The target is the fimbria/pilus outer membrane usher protein from Salmonella enterica, possibly one domain of it.

Target sequence: RLNDTIAIINAPYLEGAAVQGRPYLRTNAKGYAVFEALTPYRQNFISLDVSESESDVALLGNRKVTVPYRGAVVLVDFETETSKPFYFLARRADCEP

Starting nanobody, the first incumbent: QVQLVESGGGLVQAGGSLRLSCAASGYTDGLIWMGWYRQAPGKERELVAGIIPDSGTTYYADSVKGRFTISRDNAKNTVYLQMNSLKPEDTAVYYCAALDKETGNSLYWGQGTQVTVSS

The predicted pose of the binder on its target:
């Protein structure tokens, strides 16, 4: 049925990002979530919303596309990085483009 | 190579319980998903429950929520499916499957174990 084709969301260490606008489906402390409503054989745009996330991890692109076959378990990788500017600015002292 | 060996299937009366085990061996350090699937005669194979080993995040099909529990022993690379309140419609061959991040979307499959629930 609709829940036999799933995405494994991986947004490393980005906790609390809402998957597909579902306020009760959020990435856990390691940044994983399971989205069970992929449509097989079609483009699925998978998005994360960090507006209510308290994580200090930055999301570097909030949308991915997958075209799964029926019954697939698909890994959907999002890029993240730590965004604590004061700590990293001290280490990057005067690094200018 | 990943090899998956299921055990714990059998015949049980409706309302009863069974615990399935799936032992993973070989090159298991890249597994990002382990799950239980089932196939009844004349039906397509369907996902029952799954787990992400790294985080312990679980998934359950609606038909088994509240009755089945998936768990994992990280030290042994073994997943378990505790099946409670079994119904005749749970009768199927149950397969363990695993996804390795290095092989993309291709699942490794076990041989299957029969579960029969009598009314």
């Amino acid at each position: 049925r609709l829940n036999d084709t799933i995405a494994i969301i991986n947004a490393p260490y980005l906790e609390g990002a809402a998957v597909q606008g579902r306020p009760y489906l959020r990435t856990n402390a390691k940044g994983y979530a399971v989205f069970e409503a992929l449509t097989p054989y079609r483009q699925n745009f998978i998005s994360l919303d960090v507006s209510e996330s308290e994580s200090d991890v930055a999301l570097l692109g909030n949308r991915k596309v997958t075209v799964p076959y029926r019954g697939a378990v698909v890994l959907v990788d999002f890029e993240t990085e730590t965004s604590k500017p004061f700590y990293f600015l001290a280490r990057r002292a005067d690094c200018e483009p | 190579q990943v090899q998956l060996v299921e055990s714990g299937g059998g015949l049980v009366q409706a309302g009863g319980s069974l615990r399935l085990s799936c032992a993973a061996s070989g090159y298991t350090d890249g597994l990002i998903w382990m799950g239980w699937y089932r196939q009844a005669p004349g039906k397509e194979r369907e996902l029952v429950a799954g787990i992400i080993p790294d985080s312990g995040t679980t998934y359950y099909a609606d038909s088994v929520k509240g009755r089945f529990t998936i768990s994992r022993d990280n030290a042994k690379n073994t997943v378990y499916l505790q099946m409670n309140s079994l119904k005749p419609e749970d009768t199927a061959v149950y397969y363990c499957a695993a996804l390795d991040k290095e092989t993309g979307n291709s699942l490794y499959w076990g041989q299957g174990t029969q579960v029969t629930v009598s009314s």

Every structure and every outcome here is computed by a structure prediction model; no assay has measured any of this binding. Residues are numbered sequentially along each chain.

## Step 1: p.Ser55Glu

The first swap, p.Ser55Glu, is in the binder's CDR2. Ser55 packs against Lys30 and Tyr32 of the target.

In silico, the variant performs on par with the incumbent, so the starting design stays. Glu55 keeps both contacts and adds a salt bridge to Lys30 and an H-bond to Asn28, while the neighbouring Asp54 loses its backbone H-bond to Lys30. That loss may offset the gain, since Asp54 already supplies a negative charge here.

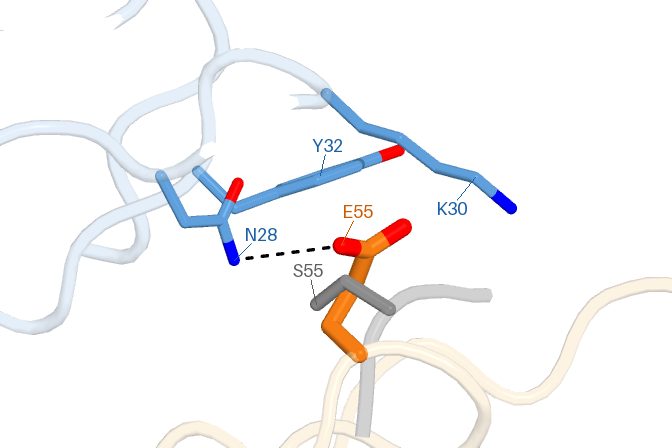
Close-up of p.Ser55Glu with target residues Asn28, Lys30 and Tyr32; the old side chain is gray, the new one orange and the target's residues blue. These views use one predicted model apiece and draw its polar contacts as dashes; some don't hold up in repeat predictions, and the text doesn't count them.

## Step 2: four swaps across the three CDRs

This step combines p.Ile32Leu in CDR1, p.Ile52Phe and p.Asp54Glu in CDR2, and p.Leu99Asn in CDR3. In the incumbent, Ile32 packs on target Leu75, Ile52 on Ile8, Tyr32 and Val34, and Leu99 on Val73. Asp54 forms a salt bridge with Lys30, a backbone H-bond to the same residue, and an H-bond and packing with Tyr32.

The variant underperforms in silico, and the starting design stays. The model settles on no reliable placement, so there are no new contacts to read. Polar Asn99 facing Val73 is one plausible weakness, but the four swaps can't be separated.

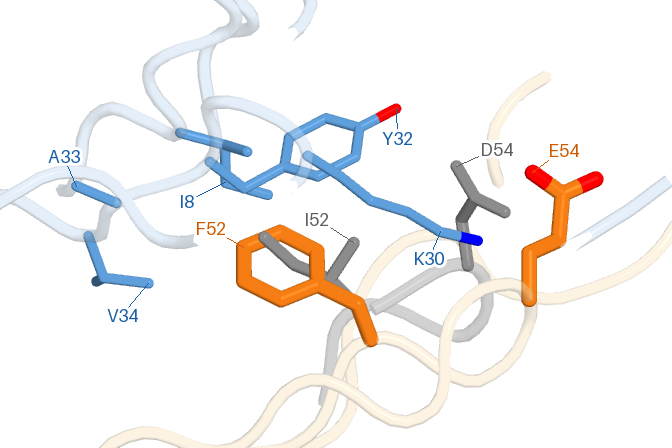
Close-up of p.Ile52Phe and p.Asp54Glu with target residues Ile8, Lys30, Tyr32, Ala33 and Val34.

## Step 3: p.Ser55Asp

Position 55 changes again, now with p.Ser55Asp, an acid one carbon shorter than Glu. Ser55 still starts from its packing on Lys30 and Tyr32.

The result is level with the incumbent in silico, and the starting design stays. Asp55 makes an H-bond to Asn28 but gives up the packing on Lys30 and Tyr32, and Asp54 again loses its backbone H-bond to Lys30. As with Glu55, the gains and losses probably cancel.

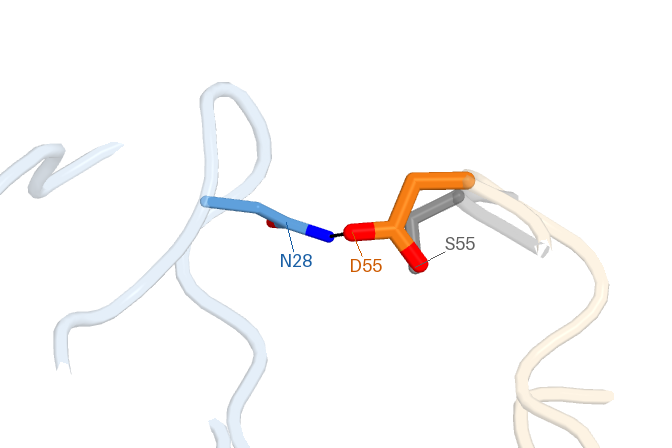
Close-up of p.Ser55Asp with target residue Asn28, the old binder laid onto the new pose.

## Step 4: p.Trp33Leu and p.Thr57Arg

Two swaps come together: p.Trp33Leu in CDR1 and p.Thr57Arg in CDR2. Trp33 packs on Ile6, Ile8 and Val73 of the target, while Thr57 makes an H-bond to Asn28.

Predicted affinity is far lower, and the starting design stays. No trustworthy pose emerges. The pair removes an aromatic ring from a greasy patch and adds a positive charge elsewhere; either could hurt, and the step can't say which does.

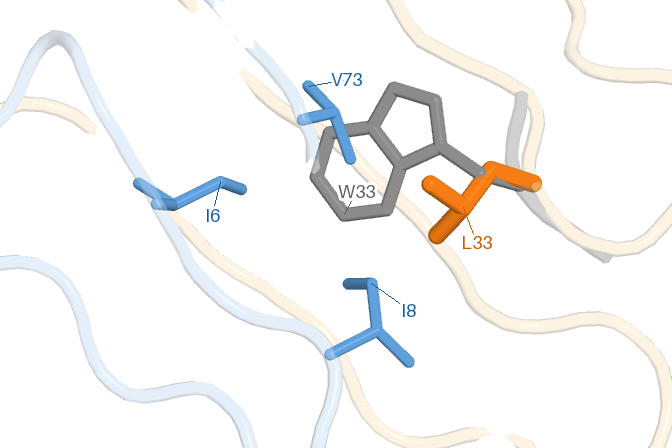
Close-up of p.Trp33Leu with target residues Ile6, Ile8 and Val73, the variant laid onto the earlier design's pose.

## Step 5: four swaps in CDR2 and CDR3

Here p.Ile52Gln, p.Asp54Ser and p.Ser55Gly alter CDR2, and p.Leu99Pro alters CDR3. Ile52 packs on Ile8, Tyr32 and Val34; Asp54 holds Lys30 by charge and contacts Tyr32; Ser55 packs on Lys30 and Tyr32; Leu99 packs on Val73.

The variant underperforms by a wide margin in silico, leaving the starting design in place. The model can't place it with confidence. The set removes both the acid that pairs with Lys30 and a nonpolar side chain at 52, a likely but unseparated pair of losses.

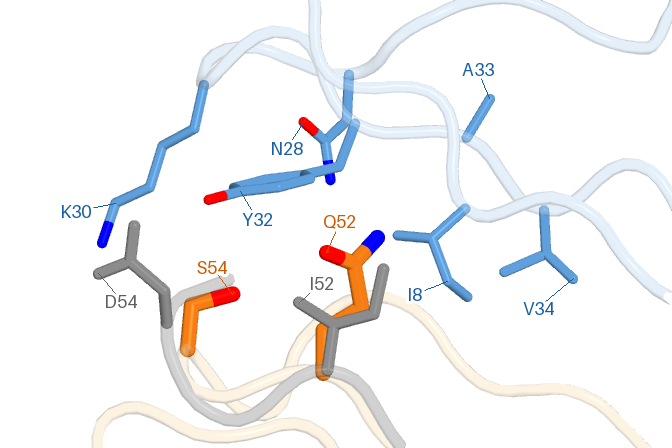
Close-up of p.Ile52Gln and p.Asp54Ser with target residues Ile8, Asn28, Lys30, Tyr32, Ala33 and Val34, the variant laid onto the earlier design's pose.

## Step 6: p.Ile32Val and p.Thr57Ile

This step pairs p.Ile32Val in CDR1 with p.Thr57Ile in CDR2. Ile32 packs on target Leu75, and Thr57 makes an H-bond to Asn28.

The pair outperforms the starting design in silico and becomes the incumbent, carrying both swaps forward. Val32 now makes only slight contact with Ile8, whereas Ile57 packs on Asn28, Tyr32 and Val34. The added nonpolar surface at 57 probably helps, though the swaps aren't tested apart.

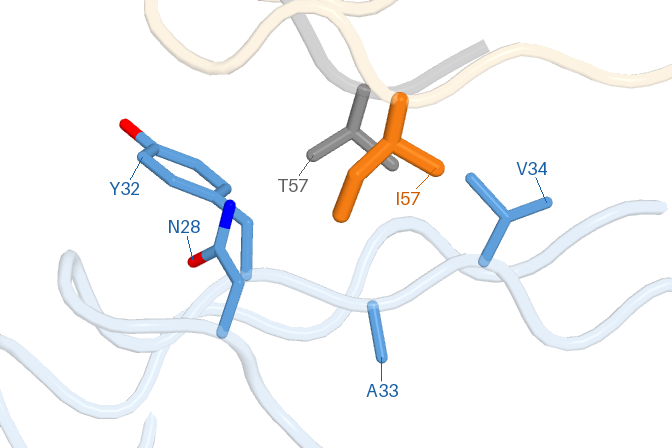
Close-up of p.Thr57Ile with target residues Asn28, Tyr32, Ala33 and Val34.

## Step 7: p.Ile57Arg and p.Tyr59Arg

Two CDR2 residues become arginine: p.Ile57Arg and p.Tyr59Arg. Ile57 packs on Asn28, Tyr32 and Val34. Tyr59 packs on Val34 and Glu36, and its side chain H-bonds to the backbone of target Asn3.

Predicted affinity is much lower, and the incumbent stays. The variant has no dependable pose. Two positive charges replace side chains that both pack on Val34, a poor exchange beside a nonpolar residue, which may explain the drop.

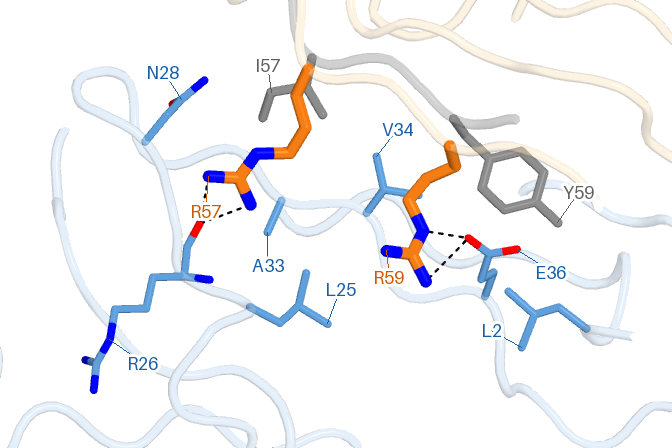
Close-up of p.Tyr59Arg and p.Ile57Arg with target residues Leu2, Leu25, Arg26, Asn28, Ala33, Val34 and Glu36.

## Step 8: four swaps, one of them at position 107

The set is p.Trp33Ile in CDR1, p.Asp54Trp and p.Tyr59Phe in CDR2, and p.Leu107Tyr in CDR3. Trp33 packs on Ile6, Ile8 and Val73; Asp54 pairs with Lys30; Tyr59 packs on Val34 and Glu36 and H-bonds to the Asn3 backbone; Leu107 has no steady target contact.

The variant underperforms in silico, and the incumbent stays. The binder shifts on the target. Ile33 keeps only Ile8, Trp54 still packs on Lys30 but has no salt bridge, and Phe59 trades its H-bond for packing on Ile6, Ile8, Val34 and Val73. Tyr107 gains packing on Val73 and an H-bond to its backbone. Losing the charge pair with Lys30 may outweigh these gains.

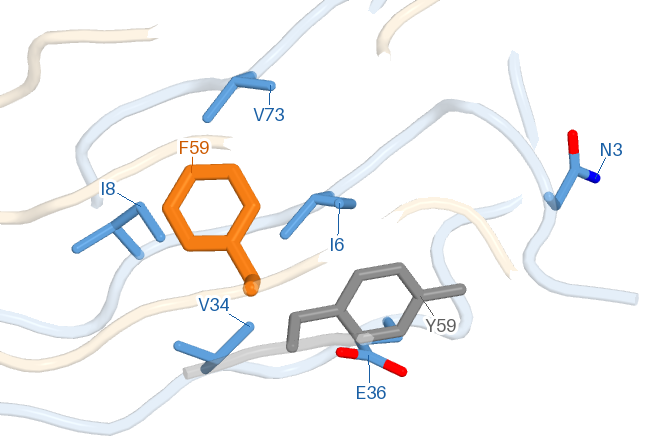
Close-up of p.Tyr59Phe with target residues Asn3, Ile6, Ile8, Val34, Glu36 and Val73.

## Step 9: four swaps, with a new ring at position 106

Now p.Trp33Tyr, p.Ser55Arg, p.Leu99Val and p.Ser106Phe arrive together, spanning all three CDRs. Trp33 packs on Ile6, Ile8 and Val73, Ser55 on Tyr32, and Leu99 on Val73. Ser106 touches nothing steadily.

In silico the variant falls far short of the incumbent, which stays. Its pose is too uncertain to interpret. Arg55 adds positive charge near Lys30, a plausible source of repulsion, but the other three swaps may matter as much.

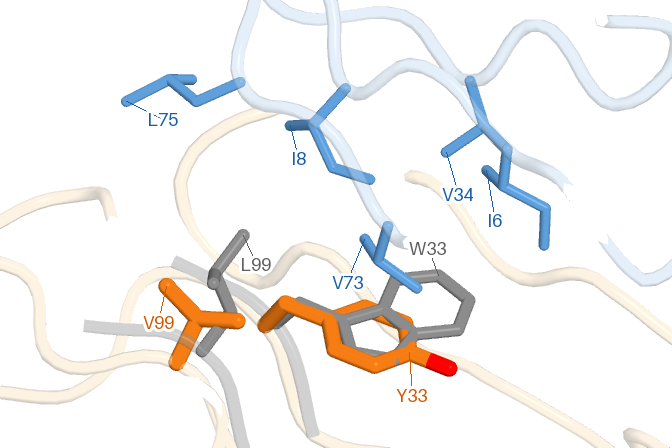
Close-up of p.Trp33Tyr and p.Leu99Val with target residues Ile6, Ile8, Val34, Val73 and Leu75, the variant laid onto the earlier design's pose.

## Step 10: p.Ile52Val

A single CDR2 swap, p.Ile52Val, trims one carbon from a side chain that packs on Ile8, Tyr32 and Val34.

Predicted affinity is essentially unchanged, and the incumbent stays with Ile52. Val52 keeps Ile8 and Tyr32 but loses Val34. Both residues are nonpolar and similar in size, which probably accounts for the small effect.

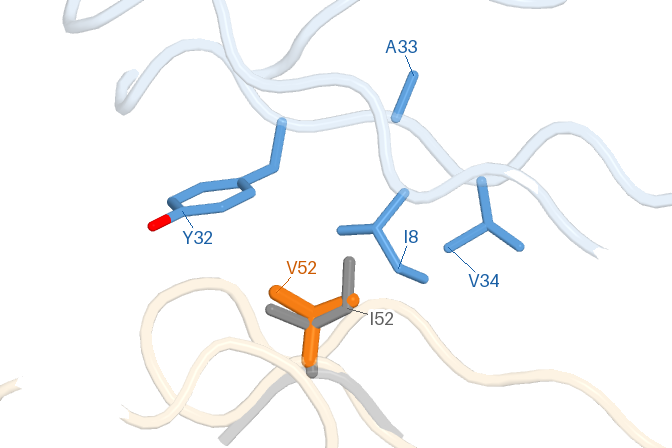
Close-up of p.Ile52Val with target residues Ile8, Tyr32, Ala33 and Val34.

## Step 11: p.Leu99Asn

In CDR3, p.Leu99Asn is tried alone. Leu99 packs on target Val73.

The variant underperforms by a large margin in silico, so the incumbent keeps Leu99. The model offers no firm pose. With only one swap made, the drop belongs to it: a polar amide is likely a poor match for Val73.

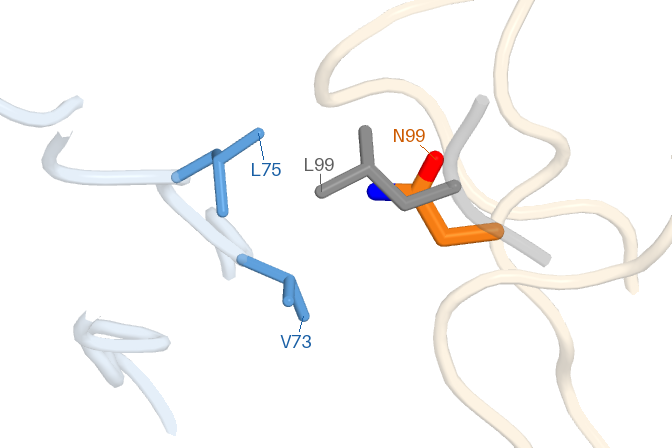
Close-up of p.Leu99Asn with target residues Val73 and Leu75.

## Step 12: four swaps at contact positions

This set is p.Trp33Phe, p.Ile52Ser, p.Tyr59Ile and p.Leu99Tyr. All four original residues touch the target: Trp33 at Ile6, Ile8 and Val73; Ile52 at Ile8, Tyr32 and Val34; Tyr59 at Asn3, Val34 and Glu36; and Leu99 at Val73.

Predicted affinity is far lower, and the incumbent stays. No pose can be trusted. Ser52 removes nonpolar surface and Ile59 removes a hydroxyl that H-bonds, so either may contribute, but no single swap can be blamed.

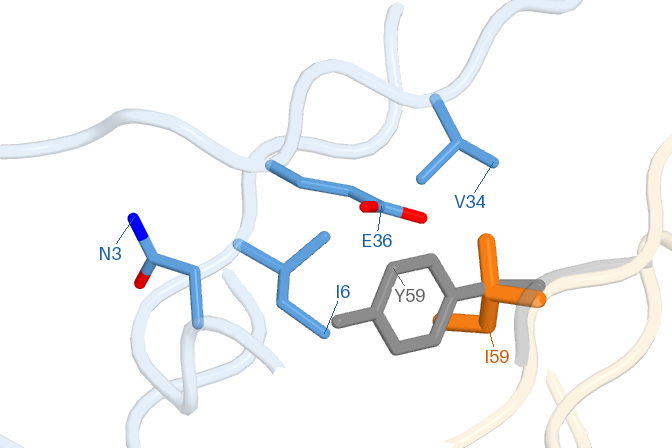
Close-up of p.Tyr59Ile with target residues Asn3, Ile6, Val34 and Glu36.

## Step 13: p.Trp33Phe

The CDR1 swap p.Trp33Phe now stands alone. Trp33 packs on Ile6, Ile8 and Val73.

It outperforms the incumbent by a wide margin in silico and takes its place, carrying Phe33 forward. Phe33 keeps Ile8 and Val73 but gives up Ile6. Around it, Tyr37 gains an H-bond to the Gly71 backbone, Leu47 packs on Val73, and Leu99 reaches Leu75, while Ile57 lets go of Asn28. A smaller ring that is still aromatic and nonpolar may let the neighbours settle closer.

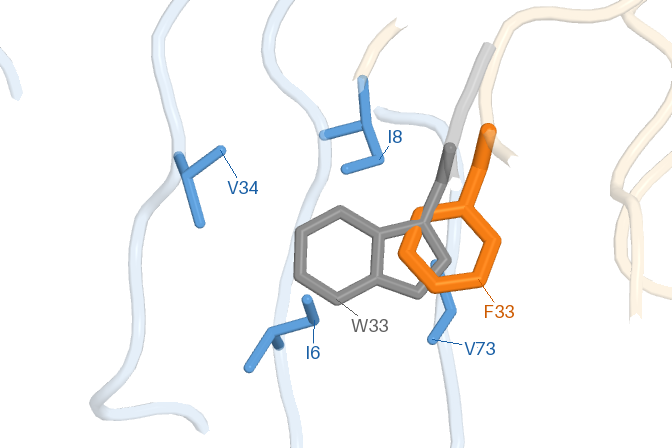
Close-up of p.Trp33Phe with target residues Ile6, Ile8, Val34 and Val73.

## Step 14: p.Asp54Glu and p.Ile57Thr

Two CDR2 swaps come together: p.Asp54Glu lengthens the acid, and p.Ile57Thr restores the starting residue. Asp54 has a salt bridge and a backbone H-bond to Lys30 and packs on Tyr32; Ile57 packs on Tyr32 and Val34.

The variant underperforms badly in silico, and the incumbent stays. Glu54 contacts Tyr32 but no longer Lys30, and Thr57 exchanges its packing for an H-bond to Asn28. The lost charge pair and lost nonpolar packing both fit the drop, in unknown proportion.

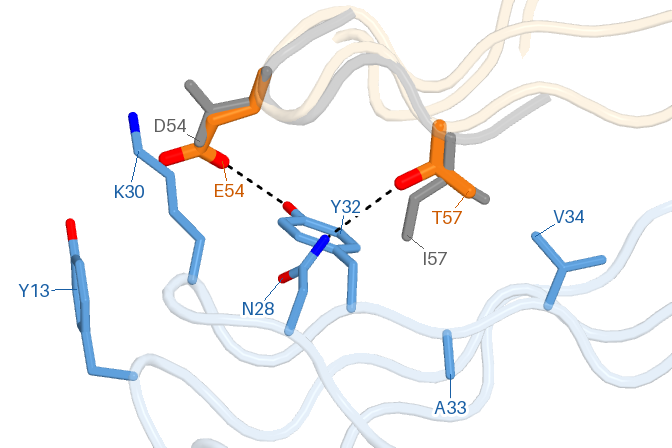
Close-up of p.Asp54Glu and p.Ile57Thr with target residues Tyr13, Asn28, Lys30, Tyr32, Ala33 and Val34.

## Step 15: one swap in CDR2, three in CDR3

The four are p.Ser55Ala, p.Lys101Arg, p.Thr103Ser and p.Ser106Leu. Ser55 packs on Tyr32, Lys101 only grazes Leu75, and Thr103 and Ser106 have no steady contact.

Together they outperform the incumbent in silico, and all four are carried forward. Arg101 forms a salt bridge with Asp77, an H-bond to Tyr32 and packing on Leu75. Ala55 touches its surroundings lightly, and 103 and 106 still contact nothing steadily. Phe33 loses Ile8, Ile52 loses Tyr32, and Asp54's backbone H-bond moves from Lys30 to Asn28. Arg101's pairing with an acid is the likeliest help, though not isolated.

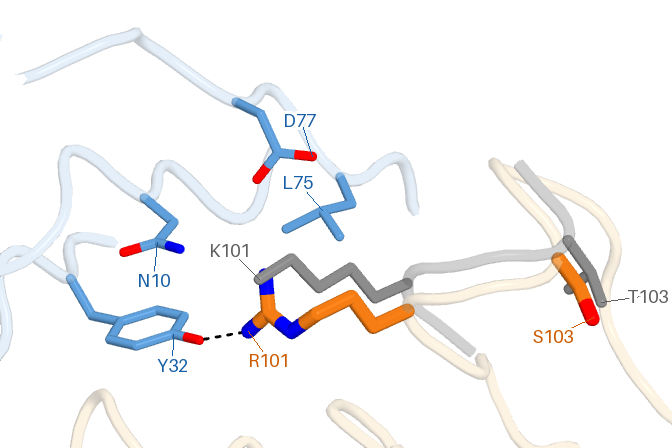
Close-up of p.Lys101Arg and p.Thr103Ser with target residues Asn10, Tyr32, Leu75 and Asp77.

## Step 16: p.Ala55Leu and p.Tyr59Asn

Both swaps, p.Ala55Leu and p.Tyr59Asn, are in CDR2. Ala55 lightly touches Asn28, Tyr32 and Val34. Tyr59 packs on Ile6 and Glu36 and H-bonds to the Asn3 backbone.

Predicted affinity is far lower, and the incumbent stays. Leu55 packs on Asn28, Tyr32, Ala33 and Val34, but Asn59 keeps only Ile6. Farther away, Arg101 loses Leu75 and its salt bridge with Asp77. The bulkier Leu55 may disturb the fit, although losing Tyr59's ring could matter equally.

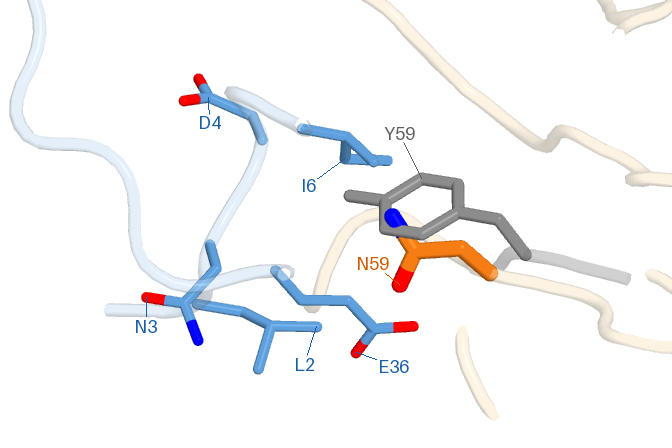
Close-up of p.Tyr59Asn with target residues Leu2, Asn3, Asp4, Ile6 and Glu36.

## Step 17: four swaps, two in CDR2 and two in CDR3

This step joins p.Ile52Trp, p.Ile57Gly, p.Leu99Ala and p.Arg101Trp. Ile52 packs on Ile8 and Val34, Ile57 on Val34, and Leu99 on Val73. Arg101 contacts Tyr32, Leu75 and Asp77.

The variant underperforms by a wide margin in silico, and the incumbent stays. It gets no convincing pose. Trp101 can't replace arginine's charge opposite Asp77, one probable loss among several.

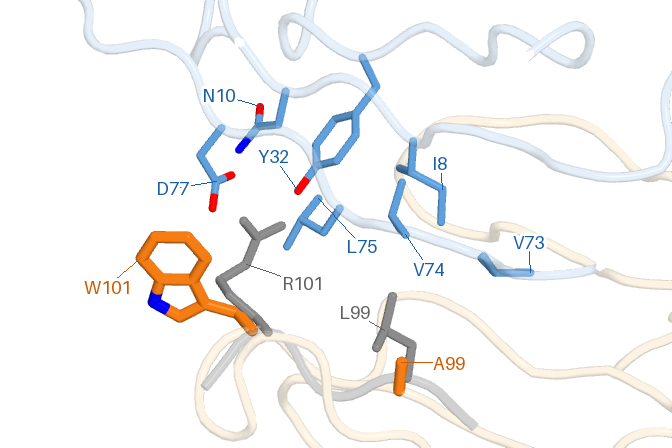
Close-up of p.Arg101Trp and p.Leu99Ala with target residues Ile8, Asn10, Tyr32, Val73, Val74, Leu75 and Asp77, the variant laid onto the earlier design's pose.

## Step 18: p.Leu99Ser

A lone CDR3 swap, p.Leu99Ser, again tests the residue that packs on Val73.

Predicted affinity drops sharply, and the incumbent stays. Ser99 makes no steady target contact. Phe33 regains Ile8, but Asp54 loses its salt bridge with Lys30 and its backbone H-bond to Asn28. A small polar side chain probably can't replace leucine's nonpolar packing.

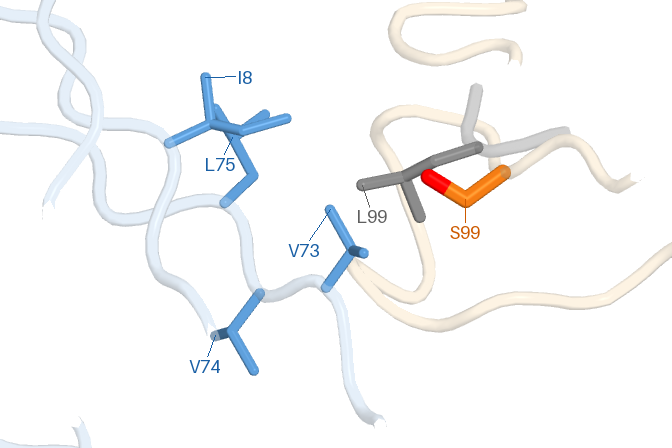
Close-up of p.Leu99Ser with target residues Ile8, Val73, Val74 and Leu75.

## What this target wants from a binder

The overall best is the design from step 15, predicted to bind far better than the start. It carries Val32, Phe33, Ala55, Ile57, Arg101, Ser103 and Leu106.

Final nanobody: QVQLVESGGGLVQAGGSLRLSCAASGYTDGLVFMGWYRQAPGKERELVAGIIPDAGITYYADSVKGRFTISRDNAKNTVYLQMNSLKPEDTAVYYCAALDRESGNLLYWGQGTQVTVSS

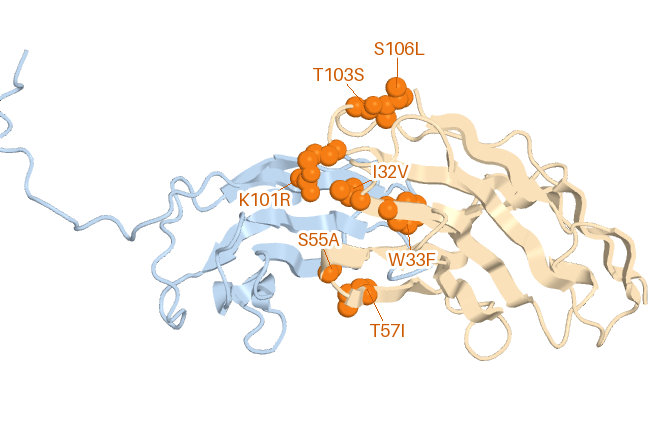
The whole final complex, target pale blue and binder pale orange, with the side chains that differ from the start as orange spheres.

The predictions favor nonpolar side chains against the target's Ile8, Val34 and Val73. Position 99 is the clearest case: leucine serves well, and asparagine or serine alone costs a great deal. At 33, phenylalanine alone clearly beats tryptophan. At 52, isoleucine and valine are nearly interchangeable, while polar replacements appear only in failing sets. Isoleucine at 57 looks favorable, but it was never tested alone.

Charge matters at the edges. Asp54 pairs with Lys30, and every set that replaces it does worse, glutamate included. Arg101 opposite Asp77 arrives with an improvement it shares with three other swaps. Tyr59, which combines a ring with an H-bond to the Asn3 backbone, is also best kept, though its replacements were always tested in company.

Position 55 tolerates serine, aspartate or glutamate about equally, and alanine sits in the best design. The predictions advise against polar residues at 99, arginine at 57, and giving up the acid at 54; the last two warnings rest on combined swaps.